Engineer: Which surface does this minibinder cover on its target, a PIN domain-containing protein?

The target sequence: MATLVDTNVLVDVAVRDPVWLGWSRAALTRAAAEQPLLINPVIYAEFSVRYDDIETVDQLLPQSDFHREGLPWAAAFAAGVAFGRYRRTGGARERVLPDFMIGAHAAIRGYSILTRDPKGYRTYFPMVPLITPETHP

The starting binder: LKEILDRILANLPEDWQRETSAFQEEMAAPARRAAENEAQFKRAKFVLMHAAGLELAQRNGLVGSEGFQRFEADTVRDYRKVQ

Analyst: It covers a mostly helical face, where target Phe77, Ala78, Val81, Ile108 and the Tyr124 to Met127 stretch offer nonpolar surface, bordered by Arg85, Arg88 and Arg109. The binder's third helix makes most of the contacts, flanked by its second and fourth. All structures and binding changes here are predictions, not measurements. Each step is compared with the parent, the best design so far.

Engineer: What does R7K/E14P/E66P do?

Analyst: It is computed to be neutral, so the parent stays. These positions, in the first, second and fourth helices, have no lasting target contact before or after. Binder Gln58 loses its hydrogen bond to target Thr89 at no evident cost.

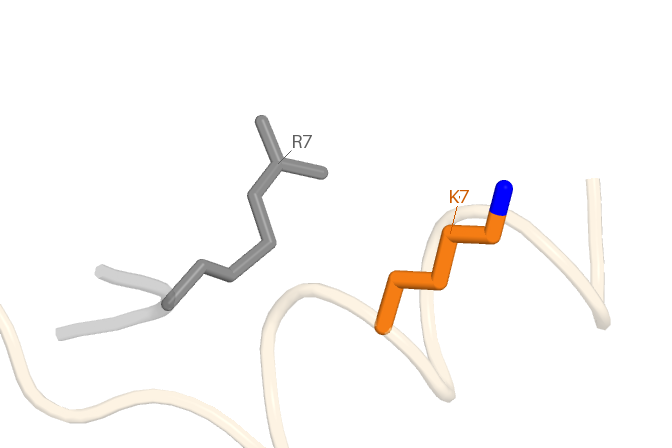
R7K, with no target residue nearby; close-ups show old side chains gray, new ones orange and target residues blue. Throughout, dashed lines are the polar contacts of just the one model drawn; only those that persist from model to model count as bonds in the text.

Engineer: And F46Y/A52I/E55I, in the third helix?

Analyst: It underperforms in silico. Binder Ile52 gains contact with target Arg85, and position 46 stays peripheral. Ile55, however, cannot keep glutamate's salt bridges to target Arg85 and Arg88, a plausible cost.

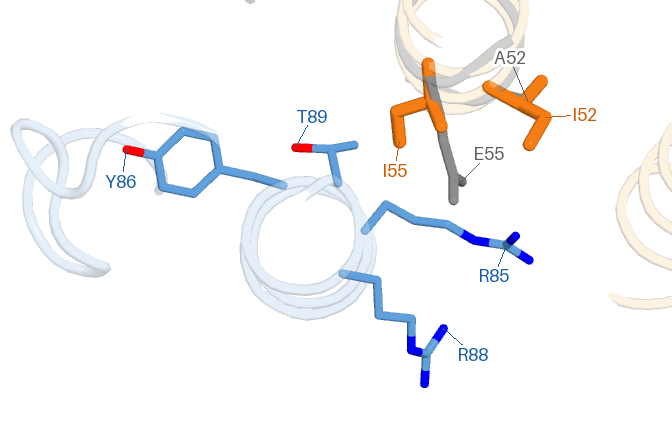
E55I and A52I beside target Arg85, Arg88 and Thr89.

Engineer: How does F23D/L48V/V76F fare?

Analyst: It is expected to be a weaker binder. In the second helix, Asp23 trades aromatic packing for a salt bridge with target Arg85. The shorter Val48 keeps target Val81 but loses Phe77 and Ala78, while binder Phe76 retains valine's partners. Lost nonpolar contact may outweigh the new charge pair.

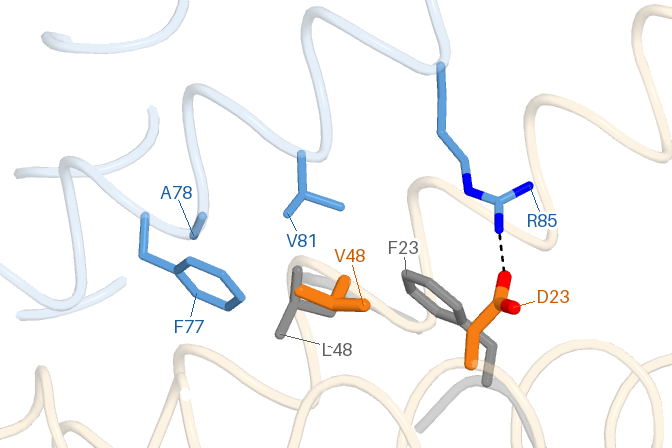
L48V and F23D with target Phe77, Ala78, Val81 and Arg85.

Engineer: What about R43K/L48D/E55K?

Analyst: This is computed to be highly unfavorable, and no reliable bound arrangement emerges. Judging from the parent, it would bury a charge at binder position 48 and point Lys55 toward the target's arginines.

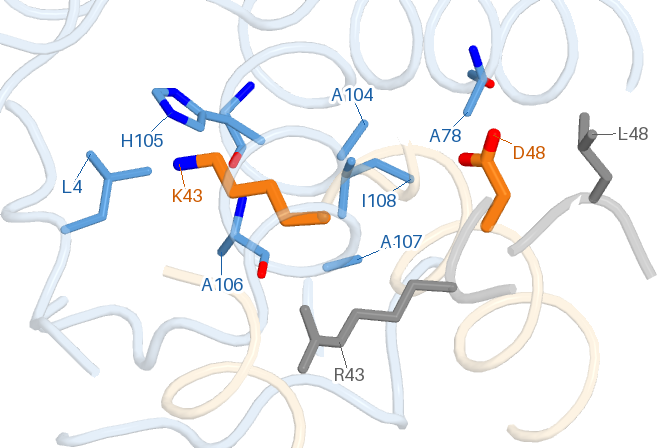
R43K and L48D overlaid on the parent's pose, near target Ala78, Ala107 and Ile108.

Engineer: And Q40L/R59M/Y79W?

Analyst: It underperforms badly in silico. Binder Leu40 and Trp79 add contacts with target Arg109 and Gly110, respectively, but Met59 loses the hydrogen bond to target Arg88's backbone. Binder Phe23 and Met27 also disengage, suggesting a poorer fit for the second helix.

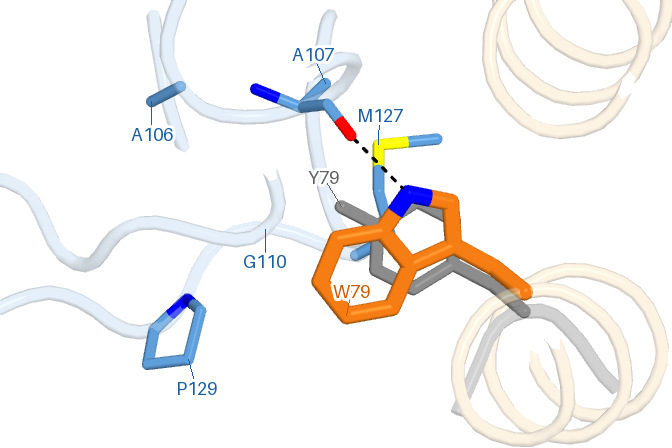
Y79W beside target Ala107, Gly110 and Met127.

Engineer: What comes of A35L/R43P/L48F?

Analyst: A much weaker binder is expected. Loop residue Leu35 meets target Ala74, and binder Phe48 keeps leucine's partners. But where binder Arg43 spans target Ala107 to Gly110, proline reaches only Ile108 and may distort the third helix. Binder Ala34 also loses its hold.

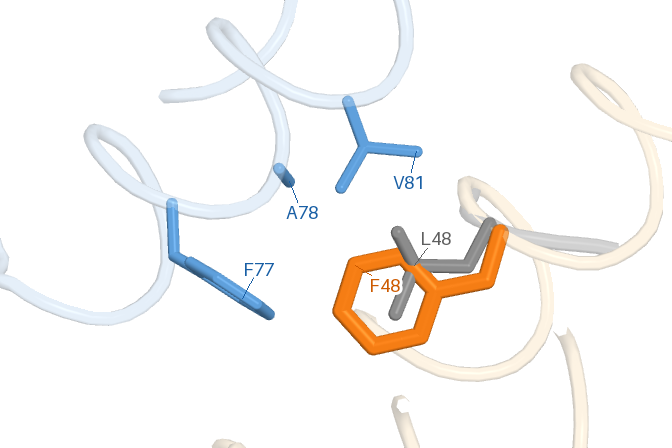
L48F against target Phe77, Ala78 and Val81.

Engineer: How about L5F/Q40E?

Analyst: It outperforms the parent in silico and takes its place. Glu40, in the third helix, still rests on target Ile108 and adds a salt bridge to Arg109, which binder Glu36 now pairs with too. Binder Phe5 makes no lasting contact. Charge pairing is a plausible explanation, though neither replacement is isolated.

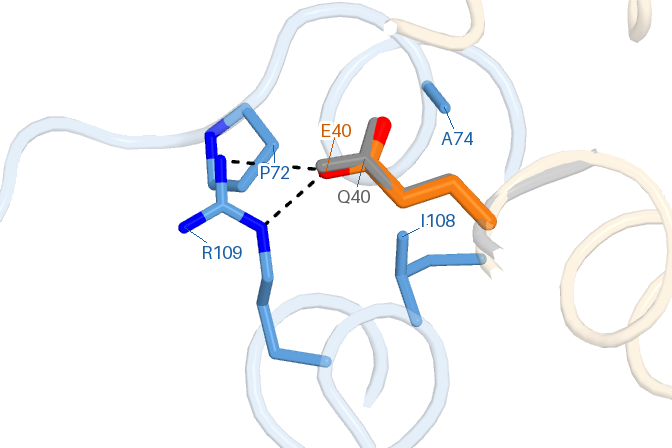
Q40E beside target Ile108 and Arg109.

Engineer: What does H50Y/Q58S/R59D change?

Analyst: Predicted binding is about level, so the parent stays. Binder Tyr50 keeps target Tyr124 and Pro126 but loses Met127, and Ser58 still meets target Thr89. Removing binder Arg59's positive charge from beside target Arg88 brings no net gain in this combination.

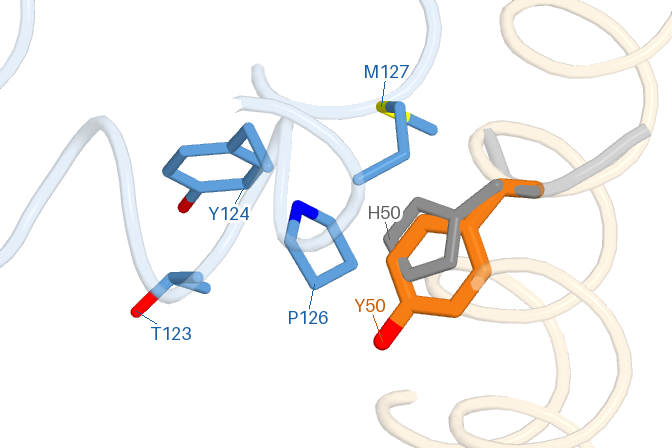
H50Y with target Tyr124, Pro126 and Met127.

Engineer: And V47Y/L48I, midway along the third helix?

Analyst: The pair is computed to be strongly unfavorable. Binder Tyr47 adds contacts with target Ala78 and Ala82, but Ile48 loses target Phe77 and Val81, and binder Arg43 and His50 shed contacts. The bulky ring may wedge the surfaces apart, or isoleucine's branching may fit poorly.

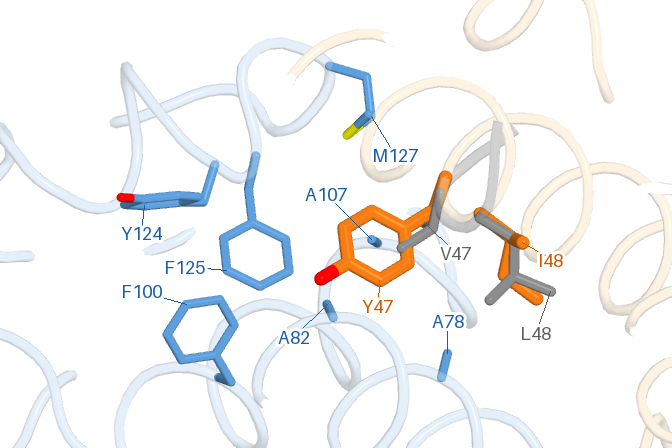
V47Y and L48I among target Ala78, Ala82, Phe125 and Met127.

Engineer: How does L48V/Q58S/V76W compare?

Analyst: It is expected to bind more weakly. Binder Ser58 and Trp76 keep their predecessors' partners, while Val48 again falls short of target Phe77 and Ala78. Binder Arg43 also loses much of its packing, which may contribute.

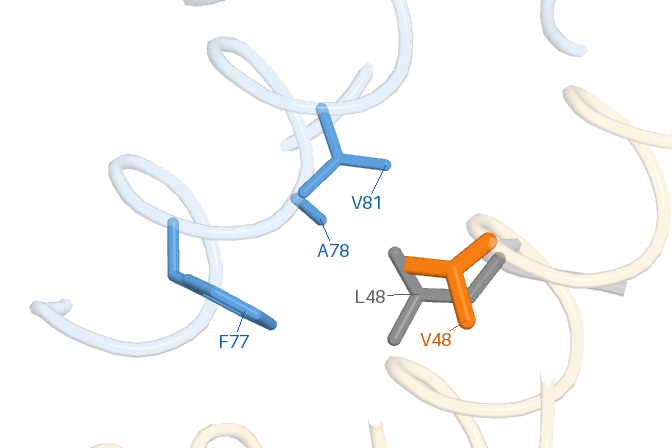
L48V facing target Phe77, Ala78 and Val81.

Engineer: What about E40Q/K45R/H50Y?

Analyst: It ties in silico and is not kept. Both salt bridges to target Arg109 vanish, binder Tyr50 gains a hydrogen bond to target Thr123's backbone, and binder Arg45 stays off the interface. Either these effects cancel, or the bridges matter less than they seem to.

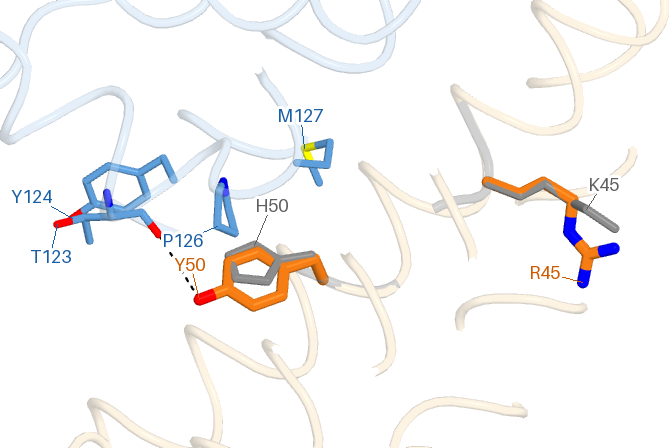
H50Y and K45R, with target Thr123, Tyr124 and Pro126.

Engineer: And E40R/H50N?

Analyst: This is expected to be a far weaker binder, with no dependable placement on the target. Binder Arg40 would probably repel target Arg109, and Asn50 would offer target Tyr124 and Pro126 less surface than histidine does.

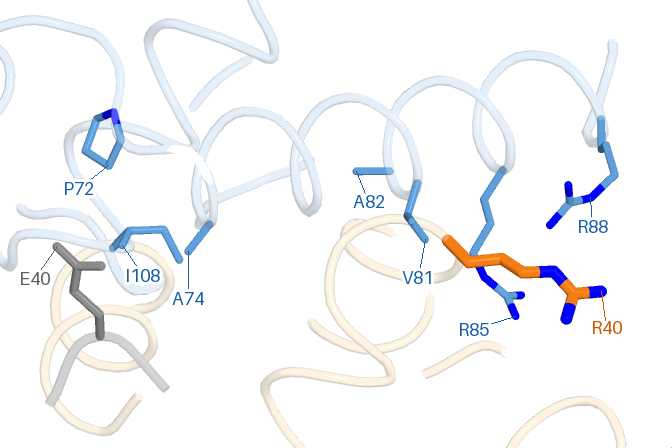
E40R overlaid on the parent's pose, with target Pro72, Ala74 and Ile108 among the residues drawn.

Engineer: What happens with F23D/E40Y?

Analyst: It underperforms by a wide computed margin. Binder Tyr40 lies against target Ile108 and Arg109, but both salt bridges there disappear. Binder Asp23 loses phenylalanine's contact with target Arg85 and this time forms no bridge, so two separate patches appear to suffer.

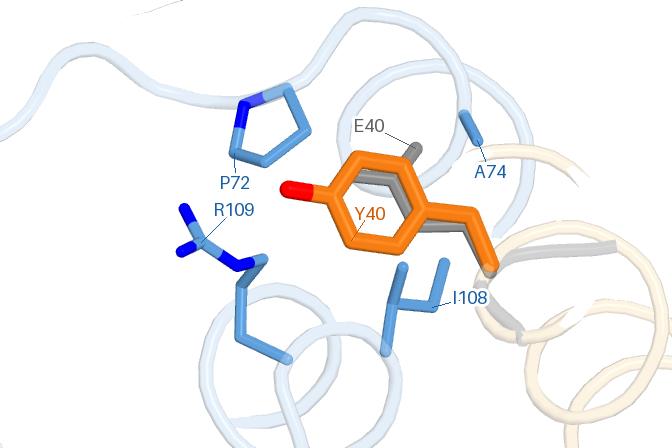
E40Y beside target Ile108 and Arg109.

Engineer: And E36D/V76Y?

Analyst: That step is computed to be unfavorable. In the binder's loop, Asp36 keeps the charge but seems too short to reach target Arg109. In the fourth helix, Tyr76 holds target Met127 but loses Pro126.

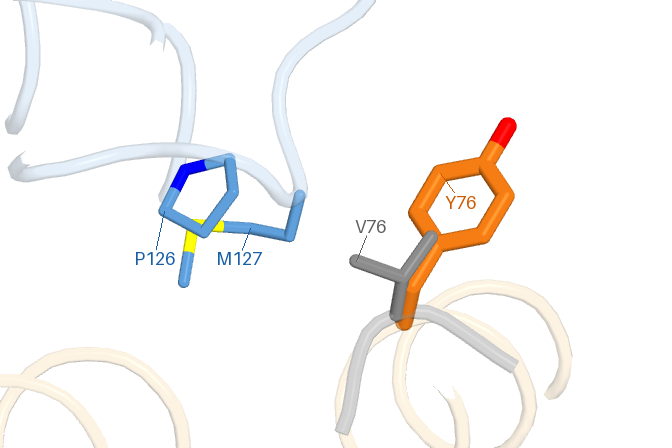
V76Y near target Pro126 and Met127.

Engineer: How does A28V/A52G/T75V do?

Analyst: It is expected to be a stronger binder and becomes the parent. Binder Val28 has no lasting contact, while Gly52 and Val75 only graze target Arg85 and Met127, like their predecessors. Binder Ala34 and Glu55 gain packing on target Trp73 and Arg88, respectively, so the benefit may come indirectly from better seating.

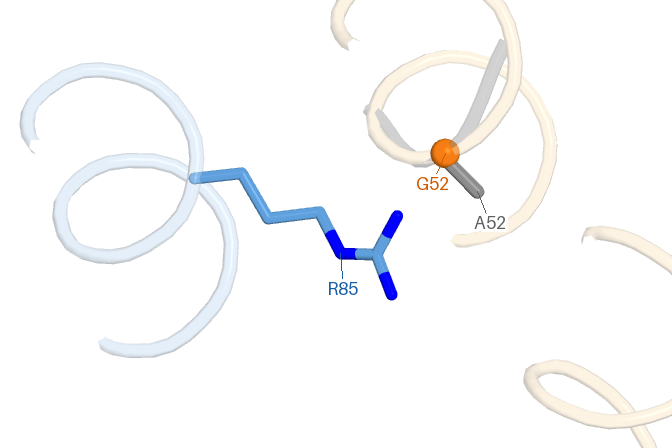
A52G near target Arg85.

Engineer: What about E14P/K45M/L62K?

Analyst: It is computed to be favorable, and all three replacements carry forward. These sites, in the second helix, third helix and following loop, have no lasting target contact before or after. The contacts do not explain the gain.

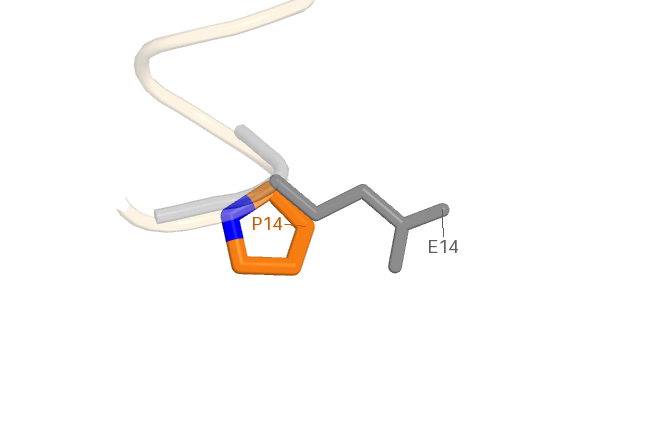
E14P, with no target residue close enough to draw.

Engineer: And A35E/L48V?

Analyst: It underperforms severely in silico. Binder Glu35 loses alanine's light touch on target Ala74, and neighboring Glu36 loses its bridge to target Arg109. Binder Val48 keeps this parent's contacts with target Ala78 and Val81, so the disturbed loop may share the blame.

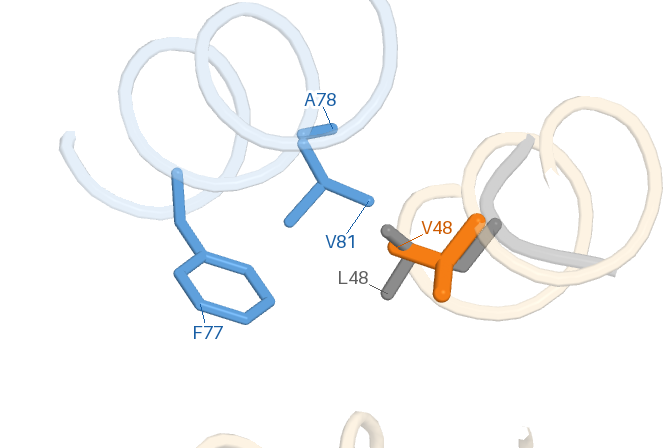
L48V with target Phe77, Ala78 and Val81.

Engineer: What does H50Y/G64D do?

Analyst: Binding is expected to be essentially unchanged, and the parent stays. Binder Tyr50 keeps histidine's packing and adds a hydrogen bond to target Thr123's backbone, while Asp64 sits in a loop off the interface. Either ring seems to serve at position 50.

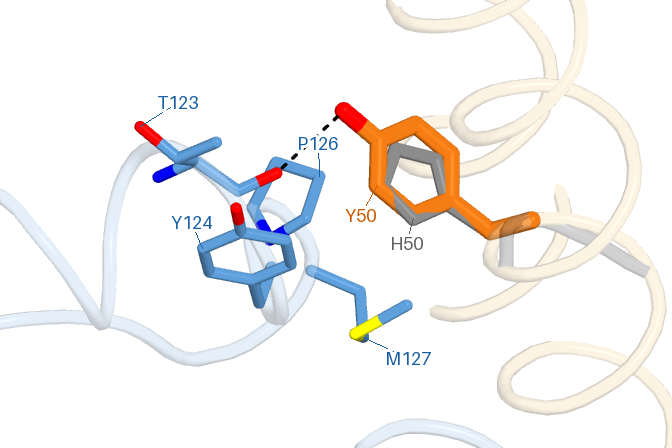
H50Y beside target Thr123, Tyr124 and Pro126.

Engineer: And E40L/Q58A?

Analyst: It is computed to be unfavorable. Binder Leu40 and Ala58 still touch target Ile108 and Thr89, but give up a salt bridge to target Arg109 and a hydrogen bond to Tyr124. Packing alone apparently does not replace those polar links.

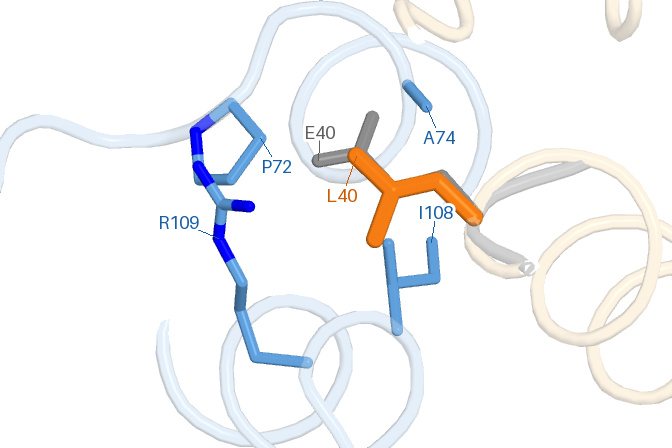
E40L near target Ile108 and Arg109.

Engineer: Which design comes out best?

Analyst: The one carrying L5F/E14P/A28V/Q40E/K45M/A52G/L62K/T75V. It is expected to be a far stronger binder than the start, and its interface is predicted with confidence.

Its sequence: LKEIFDRILANLPPDWQRETSAFQEEMVAPARRAAENEAEFKRAMFVLMHAGGLELAQRNGKVGSEGFQRFEADVVRDYRKVQ

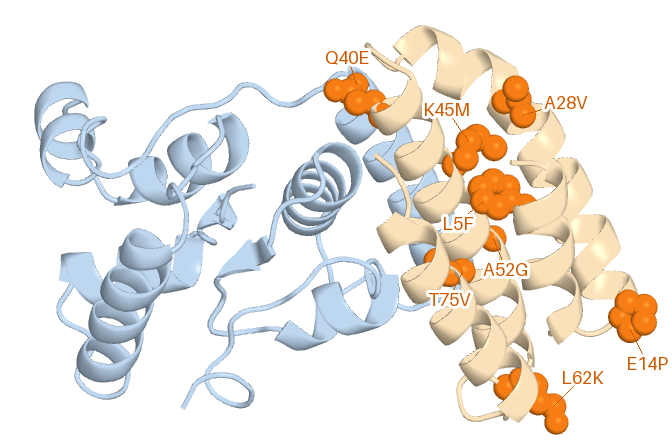
The final complex, target pale blue and binder pale orange, with side chains that differ from the start as orange spheres.

Engineer: So what does this target want from a binder?

Analyst: The predictions favor a compact nonpolar center on the third helix: Val47 against target Phe125 and Met127, Leu48 against target Ala78 and Val81, Ala51 against target Ala82, and Leu54 against target Tyr124. On one flank, binder Phe23, Met27 and Pro30 cover target Val81 and Phe77. On the other, binder Val76 and Tyr79 cover target Pro126, Met127 and Ala107, and position 50 accepts histidine or tyrosine.

At the rim, they favor binder glutamates facing target arginines, with Glu55 at Arg85 and Arg88, and Glu36 and Glu40 at Arg109, although Gln40 is tolerated in one combination. Binder Arg43 supplies a long side chain across target Ala107 to Gly110.

Because the replacements come in groups, individual lessons remain inferences. Still, the predictions argue against replacing binder Leu48 or Arg43, putting aromatic rings at 47 or 76, using aspartate at 23 or 36, and placing positive or nonpolar side chains at 40 or 55.